Nanobody substitutions against a bacterial KTSC domain-containing protein

The target was a KTSC domain-containing protein from bacteria.

Target sequence: MHGLDSLSLAAAGYDAREKELTLAFRHGGIYRYFGVPRRAYRALMRAESKGQFFTGQIRGHYRFEKLDSP

Starting nanobody, numbered sequentially along the chain: QVQLVESGGGLVQAGGSLTLSCVASGRTSGIFEIGWFRQAPGKEREFVAAIRWYGGSTNYADSVKGRFTISRDDAKNTVYLQMNSLKPEETAVYYCAAELFVWFDNPDGDYAYWGQGTQVTVSS

All structures and effects on binding described here are computed estimates, and none has been tested by experiment.

The first variant, F101G+F104E in CDR3, made the modelled interface deteriorate severely. Binder F101 had rested against target A11, A12, G13 and T22. Binder F104 had covered target L9, A10, A11, A12, M45 and K50, with a backbone hydrogen bond to A10. The variant could not be placed reliably on the target, probably because deleting one ring and replacing the other with a charge left this largely nonpolar surface uncovered. The starting design remained the parent sequence, on which the next variant was built.

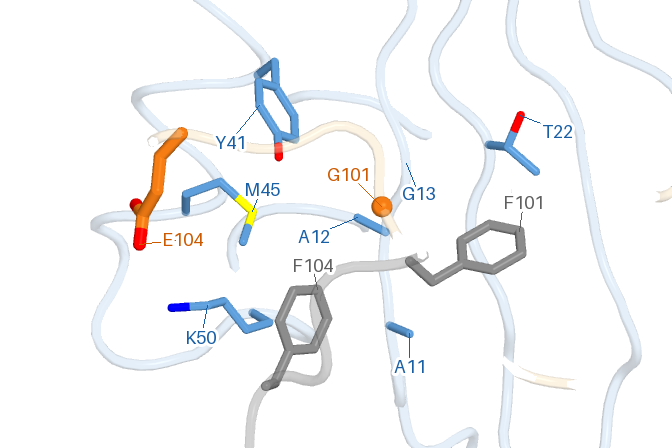
F101G+F104E laid onto the earlier pose near target A11, A12, G13, T22 and M45, with old side chains gray, new ones orange and target residues blue. The close-ups each come from a single predicted structure, whose polar contacts are dashed; the text goes by what most predictions agree on, which may be fewer bonds.

With S57E+F104Y, predicted affinity decreased. Binder S57, in CDR2, had hydrogen-bonded to target R32, so glutamate might seem a natural partner, while tyrosine only added a hydroxyl to the F104 ring. Yet no dependable binding arrangement emerged, leaving the cause unclear. Neither substitution was kept.

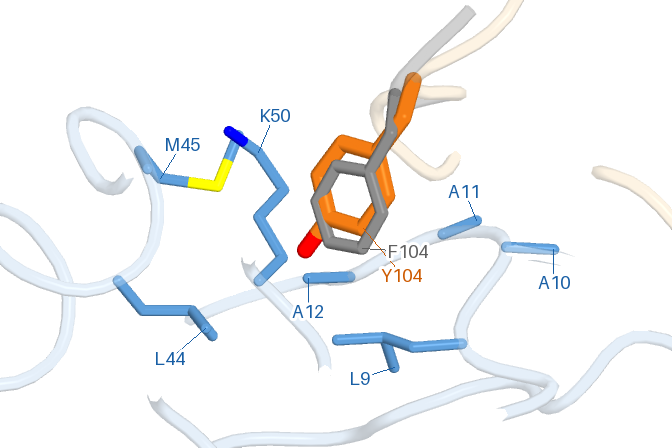
F104Y beside target L9, A10, A11, A12, M45 and K50.

Next came G30R+G109P, in CDR1 and CDR3 respectively, and the modelled interaction got stronger. Neither position touched the target consistently before or after. Elsewhere, binder D105 gained a salt bridge to target R26, while binder S57 lost its hydrogen bond to target R32. Replacing flexible glycines may have steadied the loops, but the contacts do not establish this. Both substitutions entered the parent sequence.

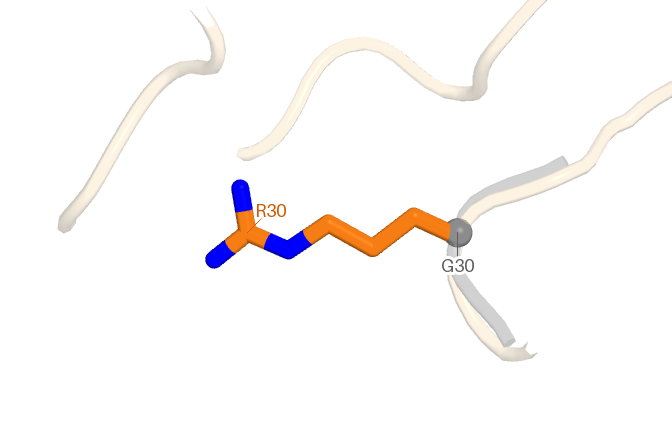
G30R, with no target residue close enough to be drawn.

F104L+D105E was predicted to be very harmful. Binder L104 preserved the backbone hydrogen bond to target A10 and still reached L9, M45 and K50, but no longer covered A11 and A12. Binder E105 lost the salt bridge to target R26 and only grazed A10. Nonpolar coverage and a charge pair had disappeared together, so either could have contributed. The pair was discarded.

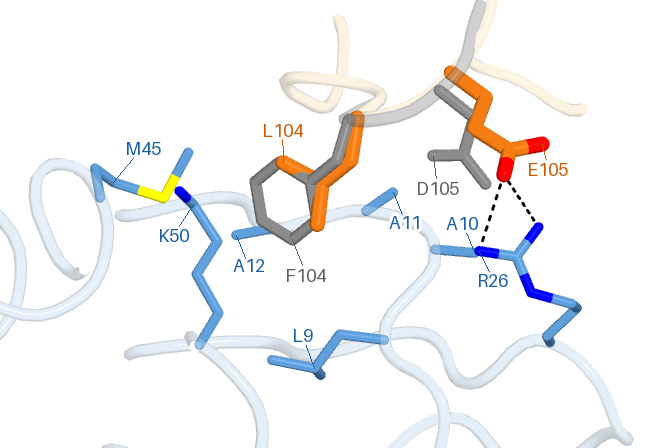
F104L+D105E near target L9, A10, A11, A12, R26, M45 and K50.

Predicted affinity fell sharply with F32N+Y54F. In CDR1, binder F32 had lain against target G13, Y14 and T22, whereas the small, polar asparagine only brushed G13, Y14 and R32. In CDR2, binder F54 retained the tyrosine's contacts with target I30, L67, S69 and P70 and its backbone hydrogen bond to R32. Binder R52 gained contact with target R32, and binder F101 lost target A11. Losing the ring at 32 seemed the likelier cause, though it was not tested alone. The parent sequence stood.

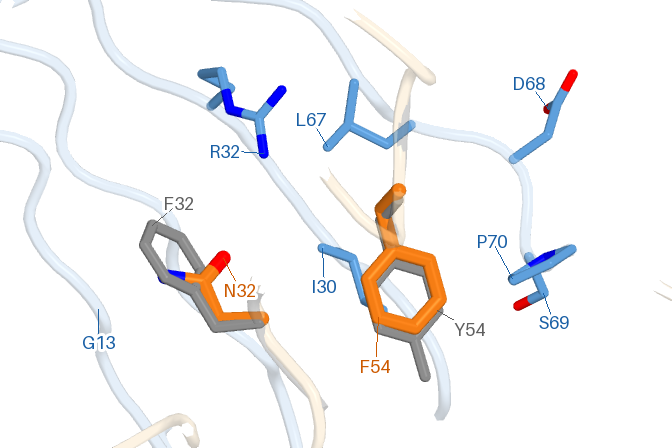
F32N+Y54F among target G13, I30, R32, L67, S69 and P70.

F104W alone was predicted to be harmless, with no clear gain. Tryptophan retained all of the phenylalanine's contacts and added a hydrogen bond to the backbone of target L9. The site evidently had room for a larger aromatic, but an extra hydrogen bond need not pay when it replaces one to water. F104 was retained.

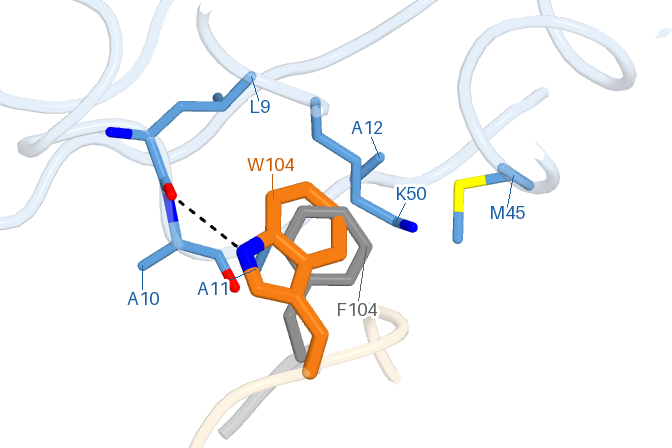
F104W against target L9, A10, A11, A12, M45 and K50.

The modelled interface deteriorated greatly with R52D+G55P, both in CDR2. Binder R52 had formed salt bridges with target D15 and E20, despite lying near the positive target R32. Aspartate paired with R32 instead and gave up both acids. Binder P55 settled against target L67, which glycine had hardly reached. Binder F47 and Y54 gained contacts with target R17 and D68 respectively, while framework R72 and D74 left target P70. Both the charge reversal and proline's backbone restriction were plausible causes, and neither substitution was carried forward.

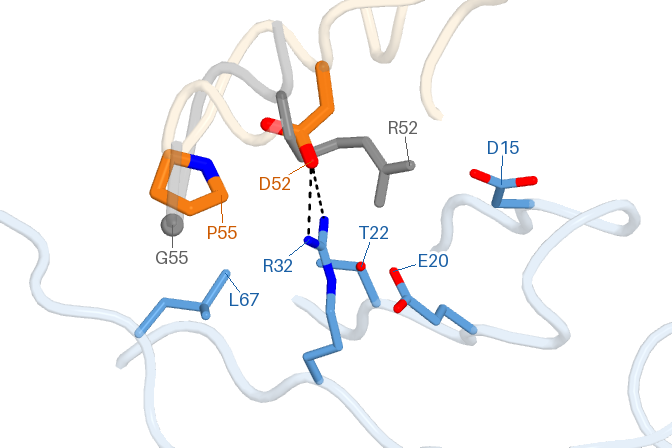
R52D+G55P near target D15, E20, T22, R32 and L67.

Y54D weakened the modelled interaction. Binder D54 made a salt bridge to target R32 and a hydrogen bond to T22, and still touched L67, but lost the tyrosine's contacts with I30, S69 and P70. The framework again left target P70, while binder F32, F47 and R52 picked up target D15, R17 and T22 respectively. The new contacts apparently could not make up for the lost packing, so tyrosine stayed.

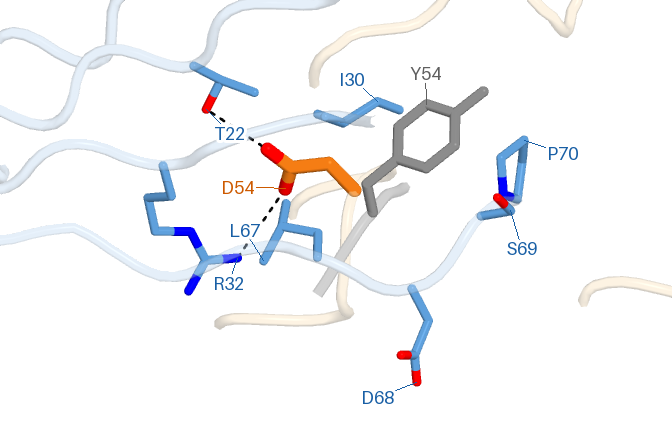
Y54D among target T22, I30, R32, L67, S69 and P70.

For F32H+F101R, the predicted harm was large. Both binder phenylalanines had lain over target G13 and T22, and without them the complex had no reliable geometry. Glycine leaves a strand's backbone exposed, offering a flat surface for a ring, and the more polar replacements probably suited it poorly. The variant was dropped.

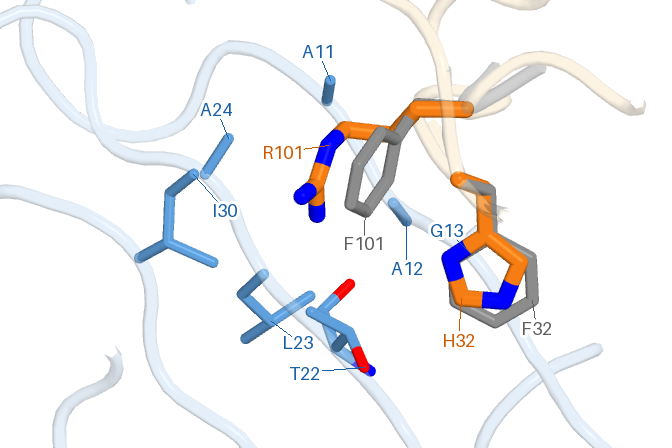
F32H+F101R laid onto the earlier pose near target A11, A12, G13 and T22.

S57D+F104N brought a steep decrease in predicted affinity. Binder S57 had by then only skimmed target R32, whereas F104 had spanned the surface from target L9 to the helical M45 and K50. The variant's placement was uncertain. A small amide on that nonpolar patch was the more obvious suspect, although the aspartate could not be cleared. The parent sequence was unchanged.

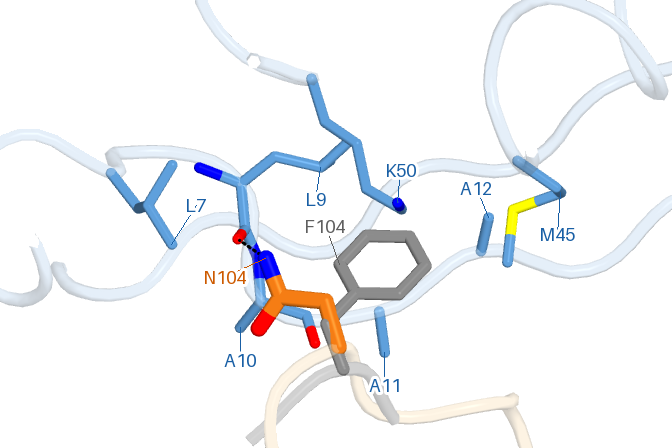
F104N near target L9, A10, A11, A12, M45 and K50.

V102Y left the modelled interaction about as strong as before. Like valine, binder Y102 touched target M45 and hydrogen-bonded to A12 backbone to backbone. That bond needs no particular side chain, and the ring found no new partner, which may explain the neutral result. Valine was kept.

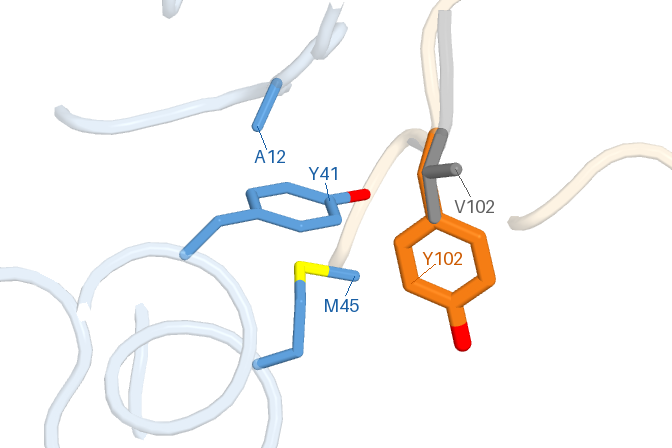
V102Y beside target A12, Y41 and M45.

With R52K, the modelled interface improved. Binder K52 kept the salt bridge to target D15, lost the one to E20, and lay against D15 and R32. The close approach of like charges with target R32 disappeared, though another appeared with R17. Lysine's smaller charged tip may have fitted this mixed-charge surface better than arginine's broad one, but the contacts alone did not settle it. R52K joined the parent sequence.

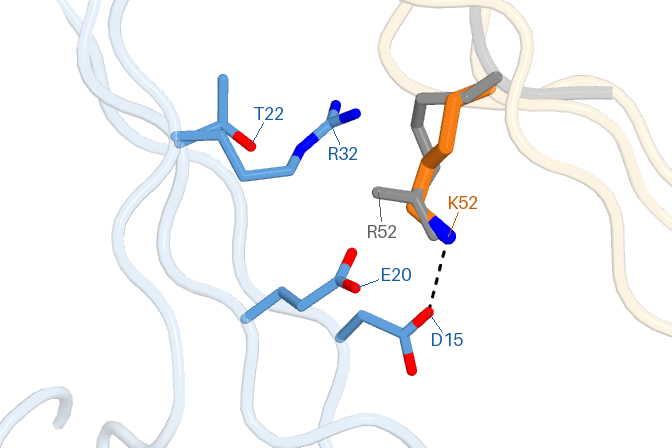
R52K among target D15, E20, T22 and R32.

Predicted affinity increased with G55W+D105E. Where glycine had scarcely met target R32 and L67, binder W55 covered T22, I30 and L67 and hydrogen-bonded to the backbone of D68. Neighbouring binder Y54 gave up I30, L67 and its backbone bond to R32, so tryptophan in effect took over that patch. Binder E105 held the salt bridge to target R26, with less packing than aspartate. The new ring was the likeliest source of the gain, though it was not isolated. Both substitutions passed into the parent sequence.

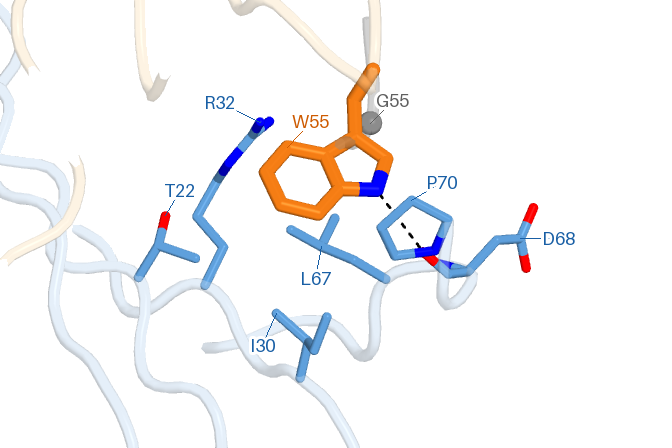
G55W near target T22, I30, R32, L67, D68 and P70.

W103F made no appreciable difference to predicted affinity. Binder W103 had touched target A10 and A11, and the smaller ring reached only A11. The contact with A10 therefore seemed dispensable at this position, but with nothing gained, tryptophan remained.

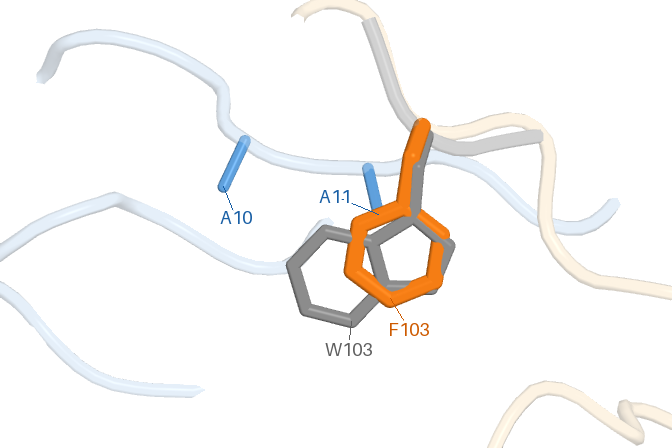
W103F beside target A10 and A11.

N59V+F104L made the modelled interaction much weaker. In CDR2, binder N59 had rested on target E18, while valine only skirted R17 and E18. Binder L104 again missed target A11 and A12, and binder W55 lost target I30 and its hydrogen bond to D68. Both variants containing F104L had thus fared badly with different partners, suggesting that leucine was too small to replace the ring. This pair was set aside.

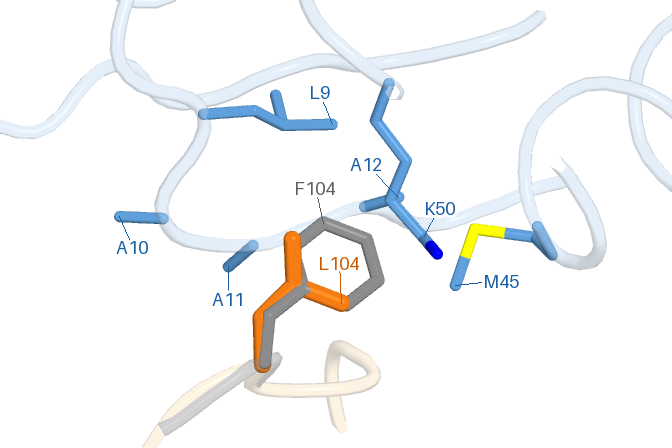
F104L against target L9, A10, A11, A12, M45 and K50.

N59Y+F101I caused a major deterioration of the modelled interface. The parent sequence had placed binder N59 against target E18 and F101 against G13 and T22, but the variant had no well-defined position. Branched isoleucine may have fitted the flat strand poorly, or tyrosine may have been too bulky beside E18. Neither was adopted.

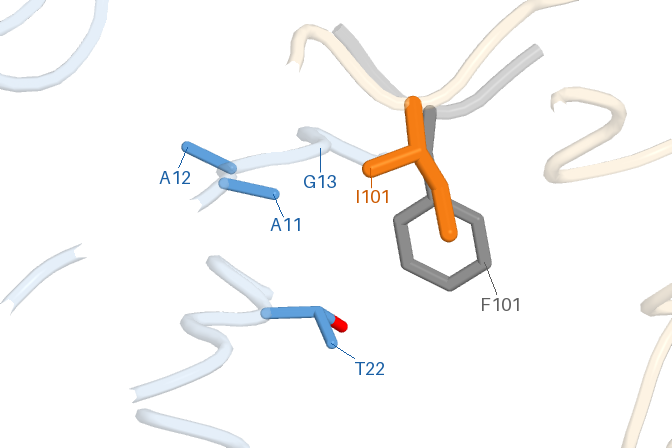
F101I near target A11, A12, G13 and T22.

S57Q+F101Y was predicted to be strongly harmful. Binder Q57 gained hydrogen bonds to target E20 and R32, and binder Y101 added target A12 to G13 and T22. Meanwhile, binder W55 lost target T22 and binder N59 lost E18. These contacts did not readily explain so large a drop, although burying new polar groups can be costly. The parent sequence was retained.

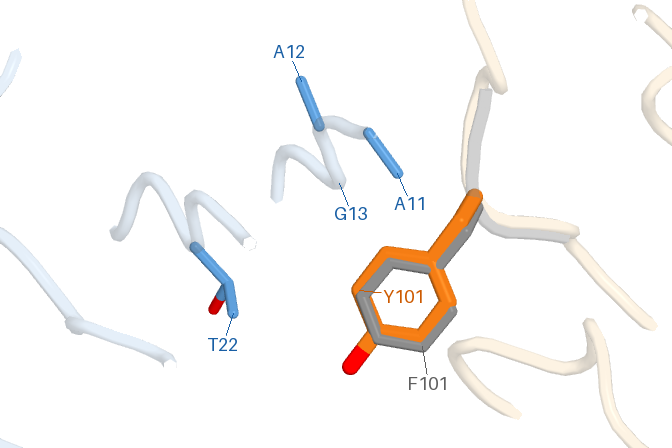
F101Y over target A11, A12, G13 and T22.

With F32I+E33Y in CDR1, predicted affinity decreased greatly. Binder F32 had covered target G13, Y14 and D15, and binder E33 had formed a salt bridge with target R17, despite lying near the acidic D15. No trustworthy complex was obtained. Losing the ring, the charge pair or both could have been responsible, and the variant was not kept.

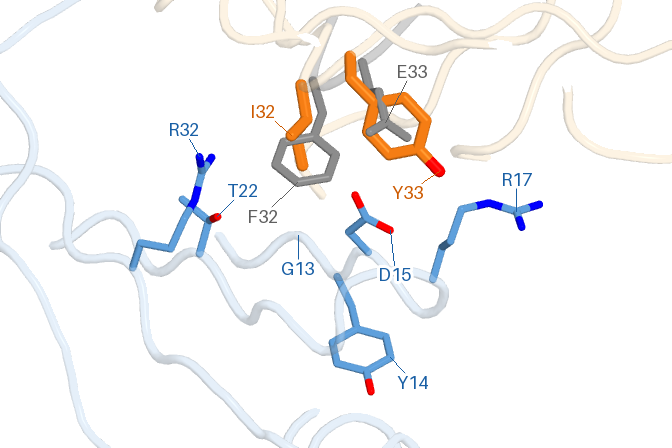
F32I+E33Y near target G13, Y14, D15, R17, T22 and R32.

The modelled interaction got weaker with V102F. Binder F102 preserved the backbone hydrogen bond to target A12 and touched M45, which valine no longer did in this parent sequence. The contacts did not explain the decline. Tyrosine had been tolerated here in an earlier background, so bulk alone was not a sufficient explanation either. Valine stayed.

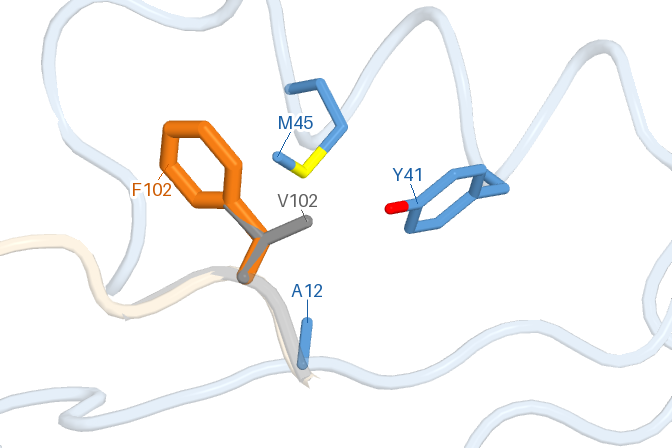
V102F beside target A12, Y41 and M45.

The best design overall was the parent sequence carrying G30R+R52K+G55W+D105E+G109P. Its modelled interface was far better than that of the starting design and was predicted with confidence.

Final nanobody: QVQLVESGGGLVQAGGSLTLSCVASGRTSRIFEIGWFRQAPGKEREFVAAIKWYWGSTNYADSVKGRFTISRDDAKNTVYLQMNSLKPEETAVYYCAAELFVWFENPDPDYAYWGQGTQVTVSS

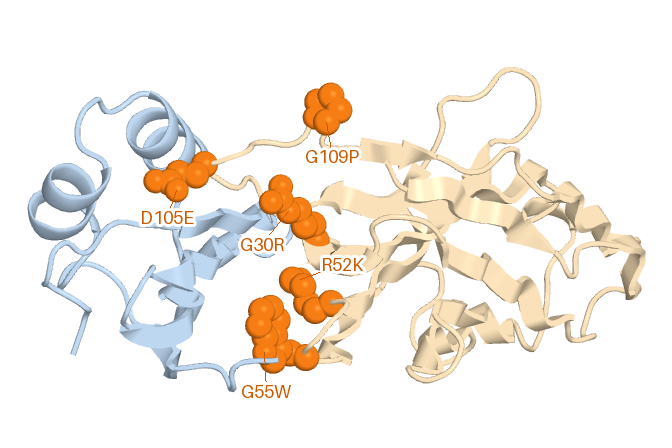
The final complex, with the target pale blue, the binder pale orange and side chains that differ from the start shown as orange spheres.

Taken together, the predictions favored aromatic coverage of the target strand from A10 to Y14, with backbone hydrogen bonds from binder 102 and 104 to target A12 and A10. Binder 104 suited phenylalanine or tryptophan, reaching across to target M45 and K50. Phenylalanine was favored at binder 32 and 101, over target G13, although those positions were only changed alongside others. Binder 103 accepted tryptophan or phenylalanine, and extra bulk at 102 brought no benefit. In CDR2, the preferred arrangement had tryptophan at 55 over target T22, I30 and L67, tyrosine at 54 against target P70, and lysine at 52 paired with target D15. Acids at binder 33 and 105 met target R17 and R26, while R30 and P109 were favored as a pair without direct contact.

The predictions argued against replacing the rings at binder 32, 101 and 104 with aliphatic, small or charged side chains, and even tyrosine at 101 or 104 appeared only in poorer variants. They also discouraged reaching for target R32 with an acid at binder 52, 54 or 57, and trading established nonpolar packing for new polar contacts.